Researcher: The target is a DUF2262 domain-containing protein from Fusobacterium.

Target sequence: MKWYRTKEKNPVKQEAIAFFMREDDYDEYENGIFTVKKVAEDYYIILHNKDENIDILNLEDEKQEINRKIELEYQNNKFIVESLIAQMGGEFFVRYGLGVKEIEMLGSFKQMGGARLKLNNNKIVRIALNYSDLYDIQFFDGEKIEREYKDVYFDEIIDILLD

Starting binder: SLKELIDRAIDEEDLEEFFDIIIETLERLEEEADEEDKDRIKFIRDLLENAKEEYETDPDNPSPTAVLKFLKREVS

In silico complex, binder last:
């Protein structure tokens, strides 16, 4: 998970977490100073190569934190779509006034939220929040961008769609 | 005129009174219109009545301004 930063402060555990959260096909990791072995789902033993000390690494908390962040991102993206639909006049108007048959929520890792609208003529309109907290609007004909507008204010989106 | 009523409704945030006036105007225009124009006016009136109903149930949610801007372009 490339956006994830662990709260763990122990450097040995940090290195093991970074490896096993990225590489789930591996049961073992070593670096000359310590060895980490998977002993169960989400549970690892850390063996320090120079002494007989044993530490335990439990990834349950790390996985729960990732799931919490994913859920928060989903809720934020859902709020953005709902706000866009409201700004455009509500779902009834969007469907029957603007001629939209499908509304898809945007938003994933590194993609800001927004909406993808499939028009009754099967053309696509993409309305996406950008890093300036403004909207980029793209009108597609198939895979080609037919028109696009950048840095559109939230209250001006409907003006673009009615253009 | 209808265009002036729509402009005032868009510019002034007291939308309830302007909704009613515009809907009543559209009802009268619908009654007086030819059959072809009746269908178009009824479609626009239905959109506006639905926008009013949504505004009255949740005035912070749907933007009635979007529907009014649509209507303004349809009468232009």

Modeller: Every structure and effect on binding here is a computer prediction rather than a measurement.

Researcher: What does Ser63Thr + Arg73Ala do to the binder? Ser63 forms a backbone hydrogen bond with target Ala86 and touches Gln87, while Arg73 lies against target Leu162 and hydrogen-bonds to its backbone.

Modeller: Predicted affinity decreases, and the mutant cannot be placed reliably on the target. Alanine cannot reproduce arginine's hydrogen bond, a plausible cost, though threonine may also contribute.

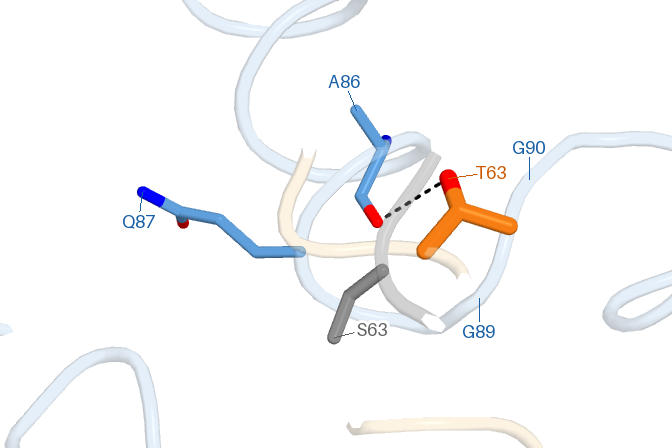
Ser63Thr near target Ala86 and Gln87, with the old side chain gray, the new one orange and target residues blue. Each close-up shows one of several predicted models, with close polar atoms joined by dashes; the text follows the consensus of the predictions, so the two can differ.

Researcher: And Pro62Gln + Ala66His? Loop residue Pro62 grazes target Ala86, Gly89 and Gly90; Ala66, in helix 4, sits against target Met88 and Ile158.

Modeller: This is a poorer predicted binder, with no dependable placement. Histidine may be too large and polar for that nonpolar spot, but the edits are not separated.

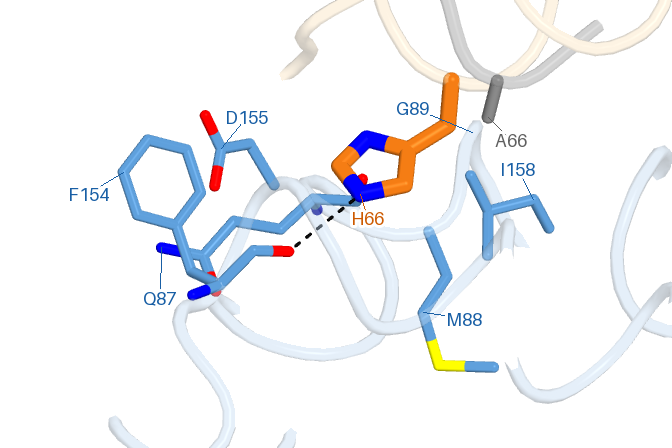
Ala66His near target Met88, Gly89 and Ile158.

Researcher: What about Asp46Glu + Pro62Phe? Asp46, in helix 3, has no lasting target contact, and Pro62 has only those light ones.

Modeller: Predicted affinity increases greatly, and this mutant becomes the baseline. Glu46 brushes target Phe92, and Phe62 rests on target Gly89 and Gly90. Glutamate reaches farther and suits helices better than aspartate, while glycines leave backbone accessible to a ring. Either edit could be responsible.

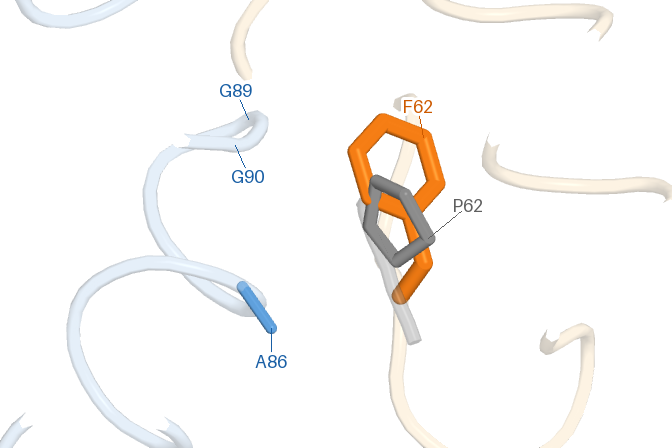
Pro62Phe beside target Ala86, Gly89 and Gly90.

Researcher: How does Leu47Ala fare? Leu47, in helix 3, contacts target Phe92, Phe93 and Gly97.

Modeller: It is strongly disfavored by the calculation. Ala47 only skims Phe92, and although binder Lys69 gains a hydrogen bond to the backbone of target Asp155, that does not compensate. The aromatic patch probably needs leucine's nonpolar bulk.

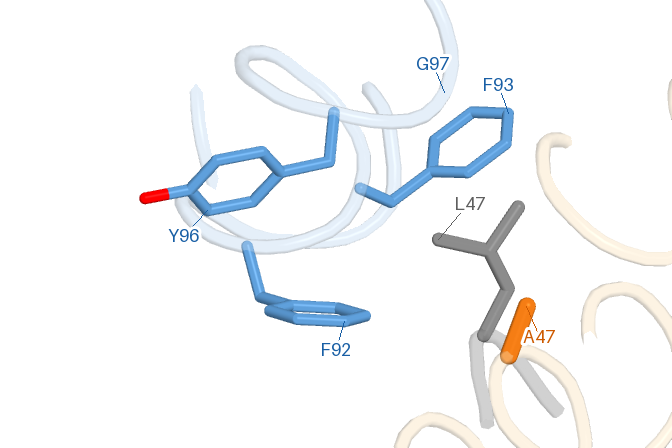
Leu47Ala facing target Phe92, Phe93, Tyr96 and Gly97.

Researcher: And Ala66Pro, where alanine meets target Met88 and Ile158?

Modeller: It outperforms the baseline in silico and is carried forward. Pro66 keeps those contacts and adds target Gly89 and Phe93. Its compact ring likely fills the space better, and proline is often tolerated near the start of a helix.

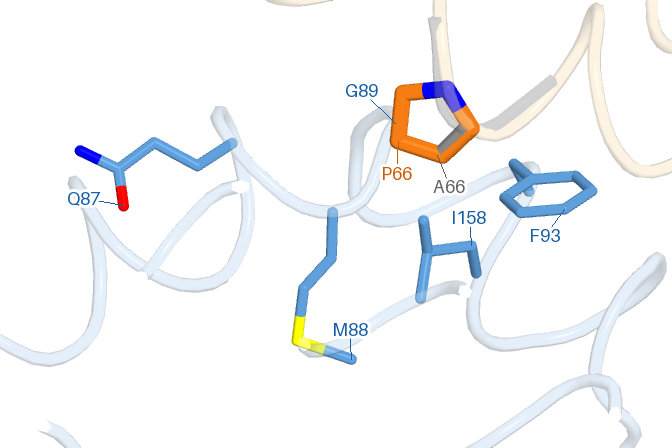
Ala66Pro among target Met88, Gly89, Phe93 and Ile158.

Researcher: What of Glu54Leu + Phe62Leu + Pro66Trp? Glu54, in helix 3, lightly touches target Gly89 through Phe92, Phe62 covers the target's glycine pair, and Pro66 occupies the site just described.

Modeller: The mutant is expected to be a much weaker binder, and no convincing complex emerges. Tryptophan may overcrowd proline's site, though the other edits could share the blame.

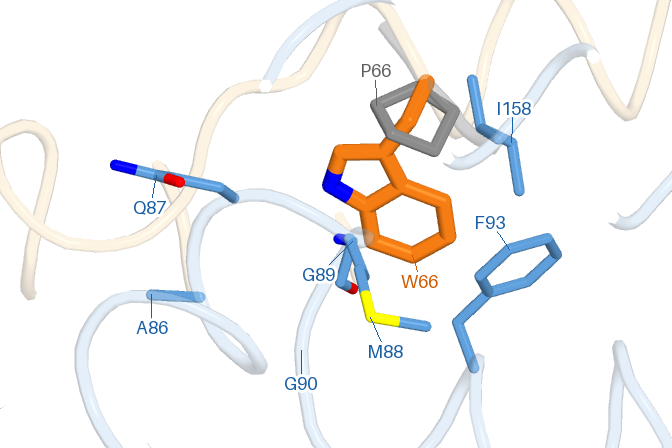
Pro66Trp laid onto the earlier design's pose, near target Met88, Phe93 and Ile158.

Researcher: And Asp60Gly, at a loop position with no persistent target contact?

Modeller: Predicted affinity is essentially unchanged, so the baseline stays. Glycine does not engage the target either, which probably explains why.

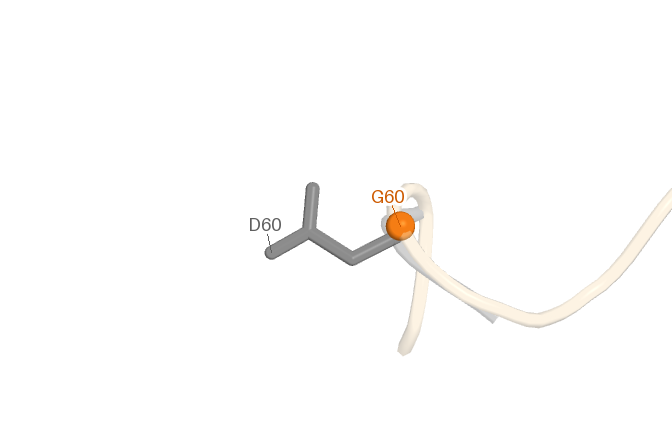
Asp60Gly, with no target residue close enough to draw.

Researcher: What happens with Ser63Asp + Pro66Phe? Ser63 meets target Ala86 and Gln87; Pro66 meets target Met88, Gly89, Phe93 and Ile158.

Modeller: Predicted affinity decreases sharply, and the binder's position becomes uncertain. Phenylalanine may be too bulky despite being nonpolar, or aspartate's charge may be unwelcome beside the backbone hydrogen bond.

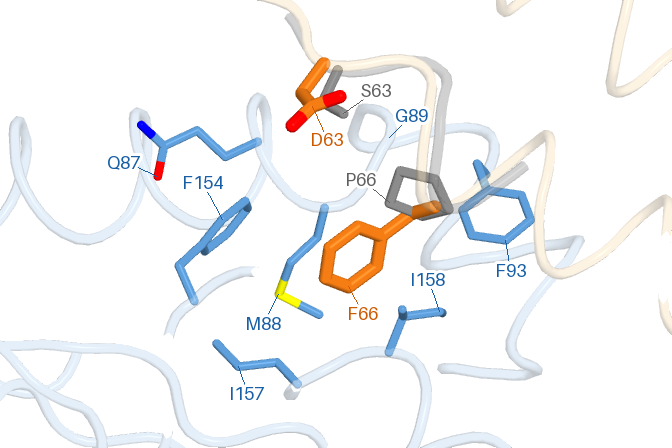
Ser63Asp + Pro66Phe near target Gln87, Met88, Phe93 and Ile158.

Researcher: And Lys69His? Lys69, in helix 4, forms a salt bridge with target Asp159.

Modeller: That is a far poorer predicted binder. His69 makes no sustained target contact. Shorter and mostly uncharged, histidine presumably cannot replace lysine's pairing with the acid.

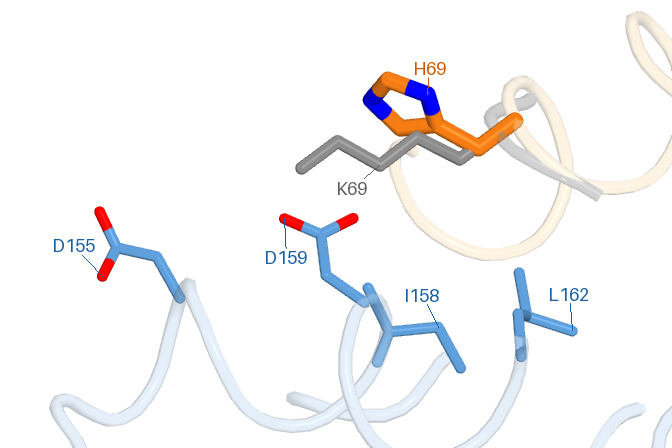
Lys69His near target Asp155, Ile158, Asp159 and Leu162.

Researcher: How about Asp7Gln + Phe62Pro? Asp7, in helix 1, has no regular target partner, while Phe62 lies on target Gly89 and Gly90.

Modeller: The calculation rates it about level with the baseline, which is retained. Gln7 stays out of the interface, and Pro62 settles against target Ala86, Gly89 and Gly90. This suggests that phenylalanine is dispensable here, with either ring able to cover the glycines.

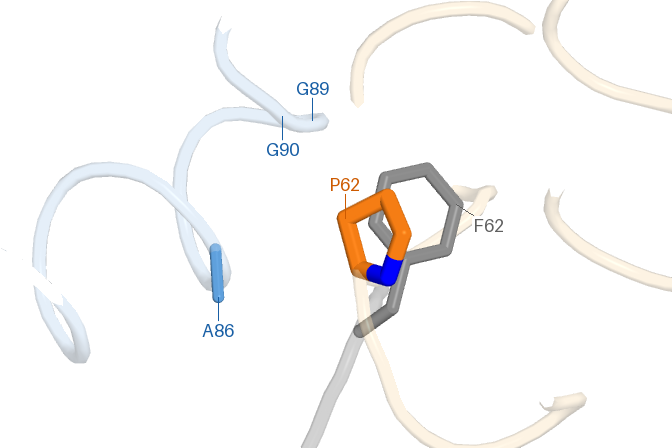
Phe62Pro beside target Ala86, Gly89 and Gly90.

Researcher: And Leu47Lys? In this baseline, Leu47 touches target Phe92, Phe93, Tyr96 and Gly97.

Modeller: It underperforms badly in silico, with no reliable binding arrangement. Lysine has length, but burying its charge against aromatic rings is likely costly. Together with the alanine mutant, this suggests the position needs both size and nonpolar character.

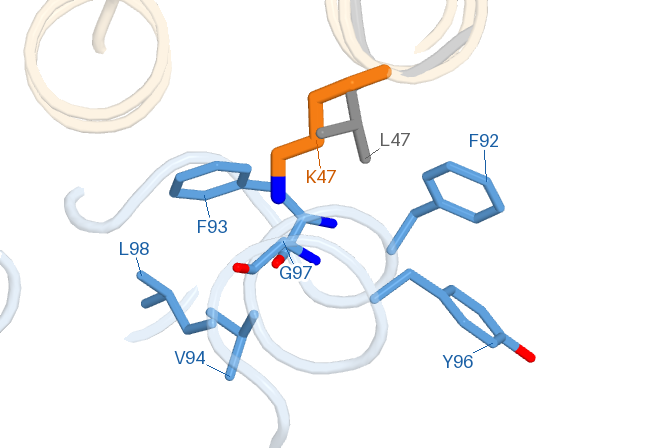
Leu47Lys laid onto the earlier design's pose, facing target Phe92, Phe93 and Tyr96.

Researcher: What does Phe70Tyr do? Phe70, in helix 4, leans on target Phe93 and Leu162.

Modeller: Predicted affinity holds about steady, and the baseline keeps phenylalanine. Tyr70 touches the same residues, so the shared ring probably does the work and the hydroxyl adds little.

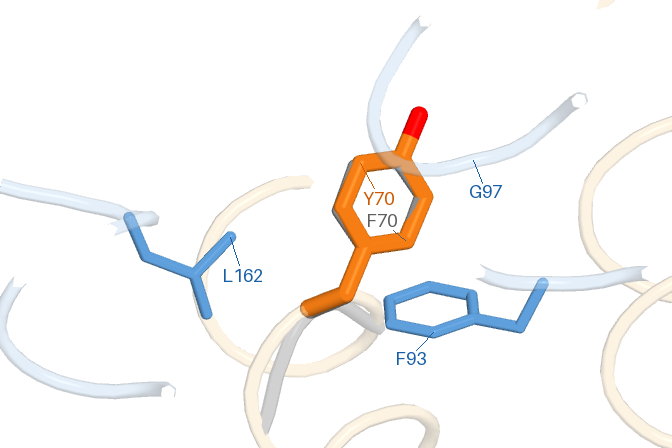
Phe70Tyr near target Phe93, Gly97 and Leu162.

Researcher: And Arg8Glu + Glu16Thr + Phe62Pro? Arg8 in helix 1 and Glu16 in helix 2 lack stable target contacts; Phe62 covers target Gly89 and Gly90.

Modeller: This mutant is favored by the calculation and becomes the baseline. Pro62 again rests against target Ala86, Gly89 and Gly90, while Glu8 and Thr16 remain outside the interface. The contacts do not explain the gain, since the same proline appeared in a neutral mutant.

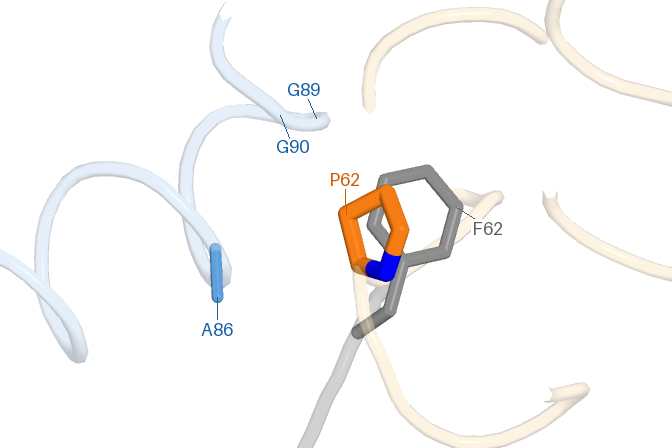
Phe62Pro with target Ala86, Gly89 and Gly90.

Researcher: What about Pro66Thr + Lys69Arg + Phe70Ile? Pro66 contacts target Met88, Gly89, Phe93 and Ile158, and Phe70 contacts target Phe93 and Leu162. Lys69 pairs with target Asp159 and hydrogen-bonds to the backbone of Asp155.

Modeller: It is expected to be a far weaker binder, and its placement is unresolved. Threonine and isoleucine branch close to the backbone and may fit poorly, while arginine keeps the charge but changes its geometry. No single cause can be picked out.

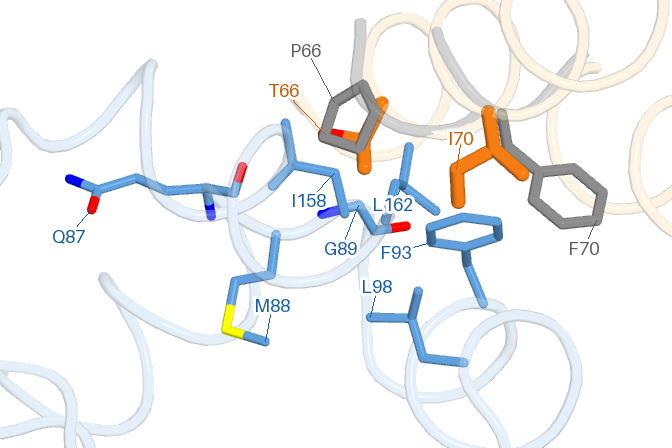
Pro66Thr + Phe70Ile laid onto the earlier design's pose, near target Met88, Phe93, Ile158 and Leu162.

Researcher: And Leu47Glu + Lys69Tyr + Arg73Glu? Leu47 covers the target's aromatic patch, Lys69 engages target Asp155 and Asp159, and Arg73 meets target Leu162.

Modeller: Predicted affinity decreases steeply, leaving no trustworthy complex. Possible causes are a charge on the aromatic patch, the lost salt bridge, and a new acid near an already acidic stretch of the target.

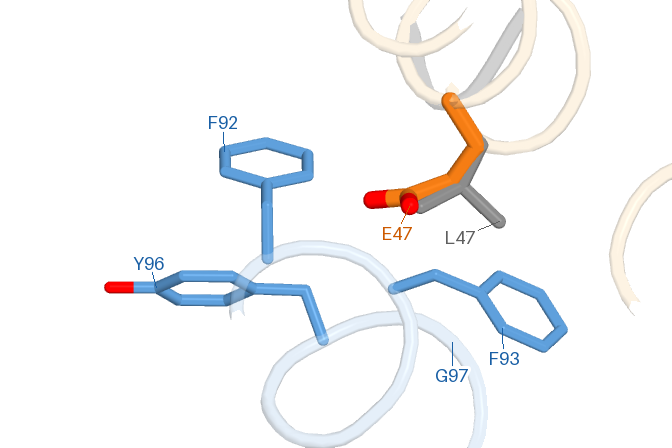
Leu47Glu laid onto the earlier design's pose, facing target Phe92, Phe93, Tyr96 and Gly97.

Researcher: How does Phe43Met + Glu54Val + Pro66Tyr compare? Phe43, in helix 3, lies against target Tyr96, Glu54 grazes target Gly89 and Phe92, and Pro66 sits by target Met88, Gly89, Phe93 and Ile158.

Modeller: It is heavily disfavored by the calculation and has no well-defined docking position. Tyrosine fits the pattern of large rings faring poorly at position 66, although each came with other edits. Losing the aromatic contact with Tyr96 may also matter.

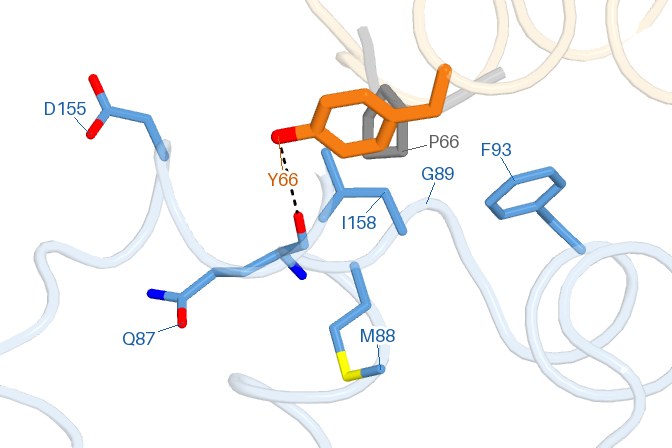
Pro66Tyr near target Met88, Phe93 and Ile158.

Researcher: And Thr57Ala, at a helix 3 position with no consistent target contact?

Modeller: It performs much like the baseline in silico and is not adopted. Ala57 also stays clear of the target, so this side chain probably matters little to the interface.

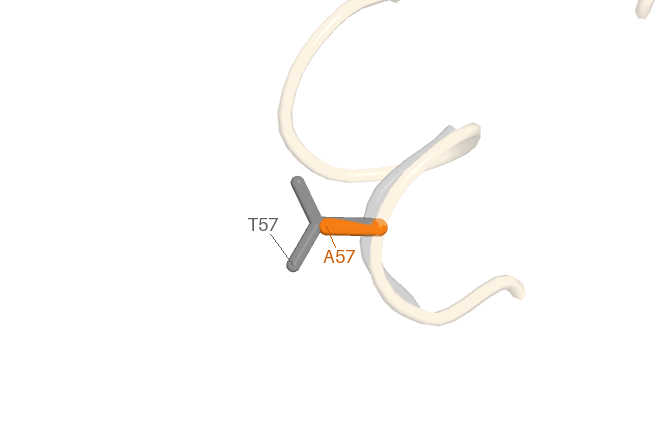
Thr57Ala, with no target residue near enough to show.

Researcher: Which design comes out best overall?

Modeller: The one carrying Arg8Glu + Glu16Thr + Asp46Glu + Ala66Pro, with position 62 back to its original proline. It is a far better predicted binder than the start, and its interface is modelled with confidence.

Final binder: SLKELIDEAIDEEDLTEFFDIIIETLERLEEEADEEDKDRIKFIRELLENAKEEYETDPDNPSPTPVLKFLKREVS

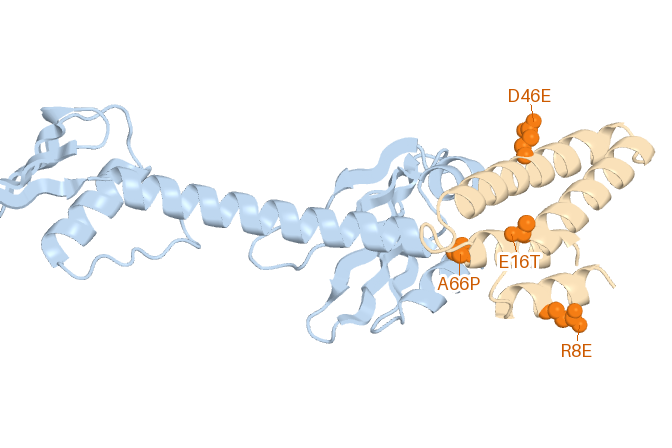
The whole final complex, with the target pale blue, the binder pale orange and side chains that differ from the start as orange spheres.

Researcher: What does this target want from a binder?

Modeller: The predictions favor a nonpolar face on helices 3 and 4, edged by polar contacts. Single edits give the clearest lessons: leucine at binder position 47 to cover target Phe92, Phe93, Tyr96 and Gly97; compact proline at 66 against target Met88, Gly89, Phe93 and Ile158; and lysine at 69 to pair with target Asp159. At 70, phenylalanine and tyrosine serve about equally against target Phe93 and Leu162.

Other modelled contacts lack the support of a single edit. Binder Phe43, Asn50 and Val67 meet target Tyr96, Phe92 and Phe93, respectively. Binder Pro62 covers the target's glycine pair, where phenylalanine also fits, and binder Ser63 and Arg73 hydrogen-bond to the target backbone at Ala86 and Leu162.

The predictions argue against shrinking or charging position 47 and against losing the salt bridge at 69. Large rings at 66 also look unfavorable, though that inference rests on combined edits.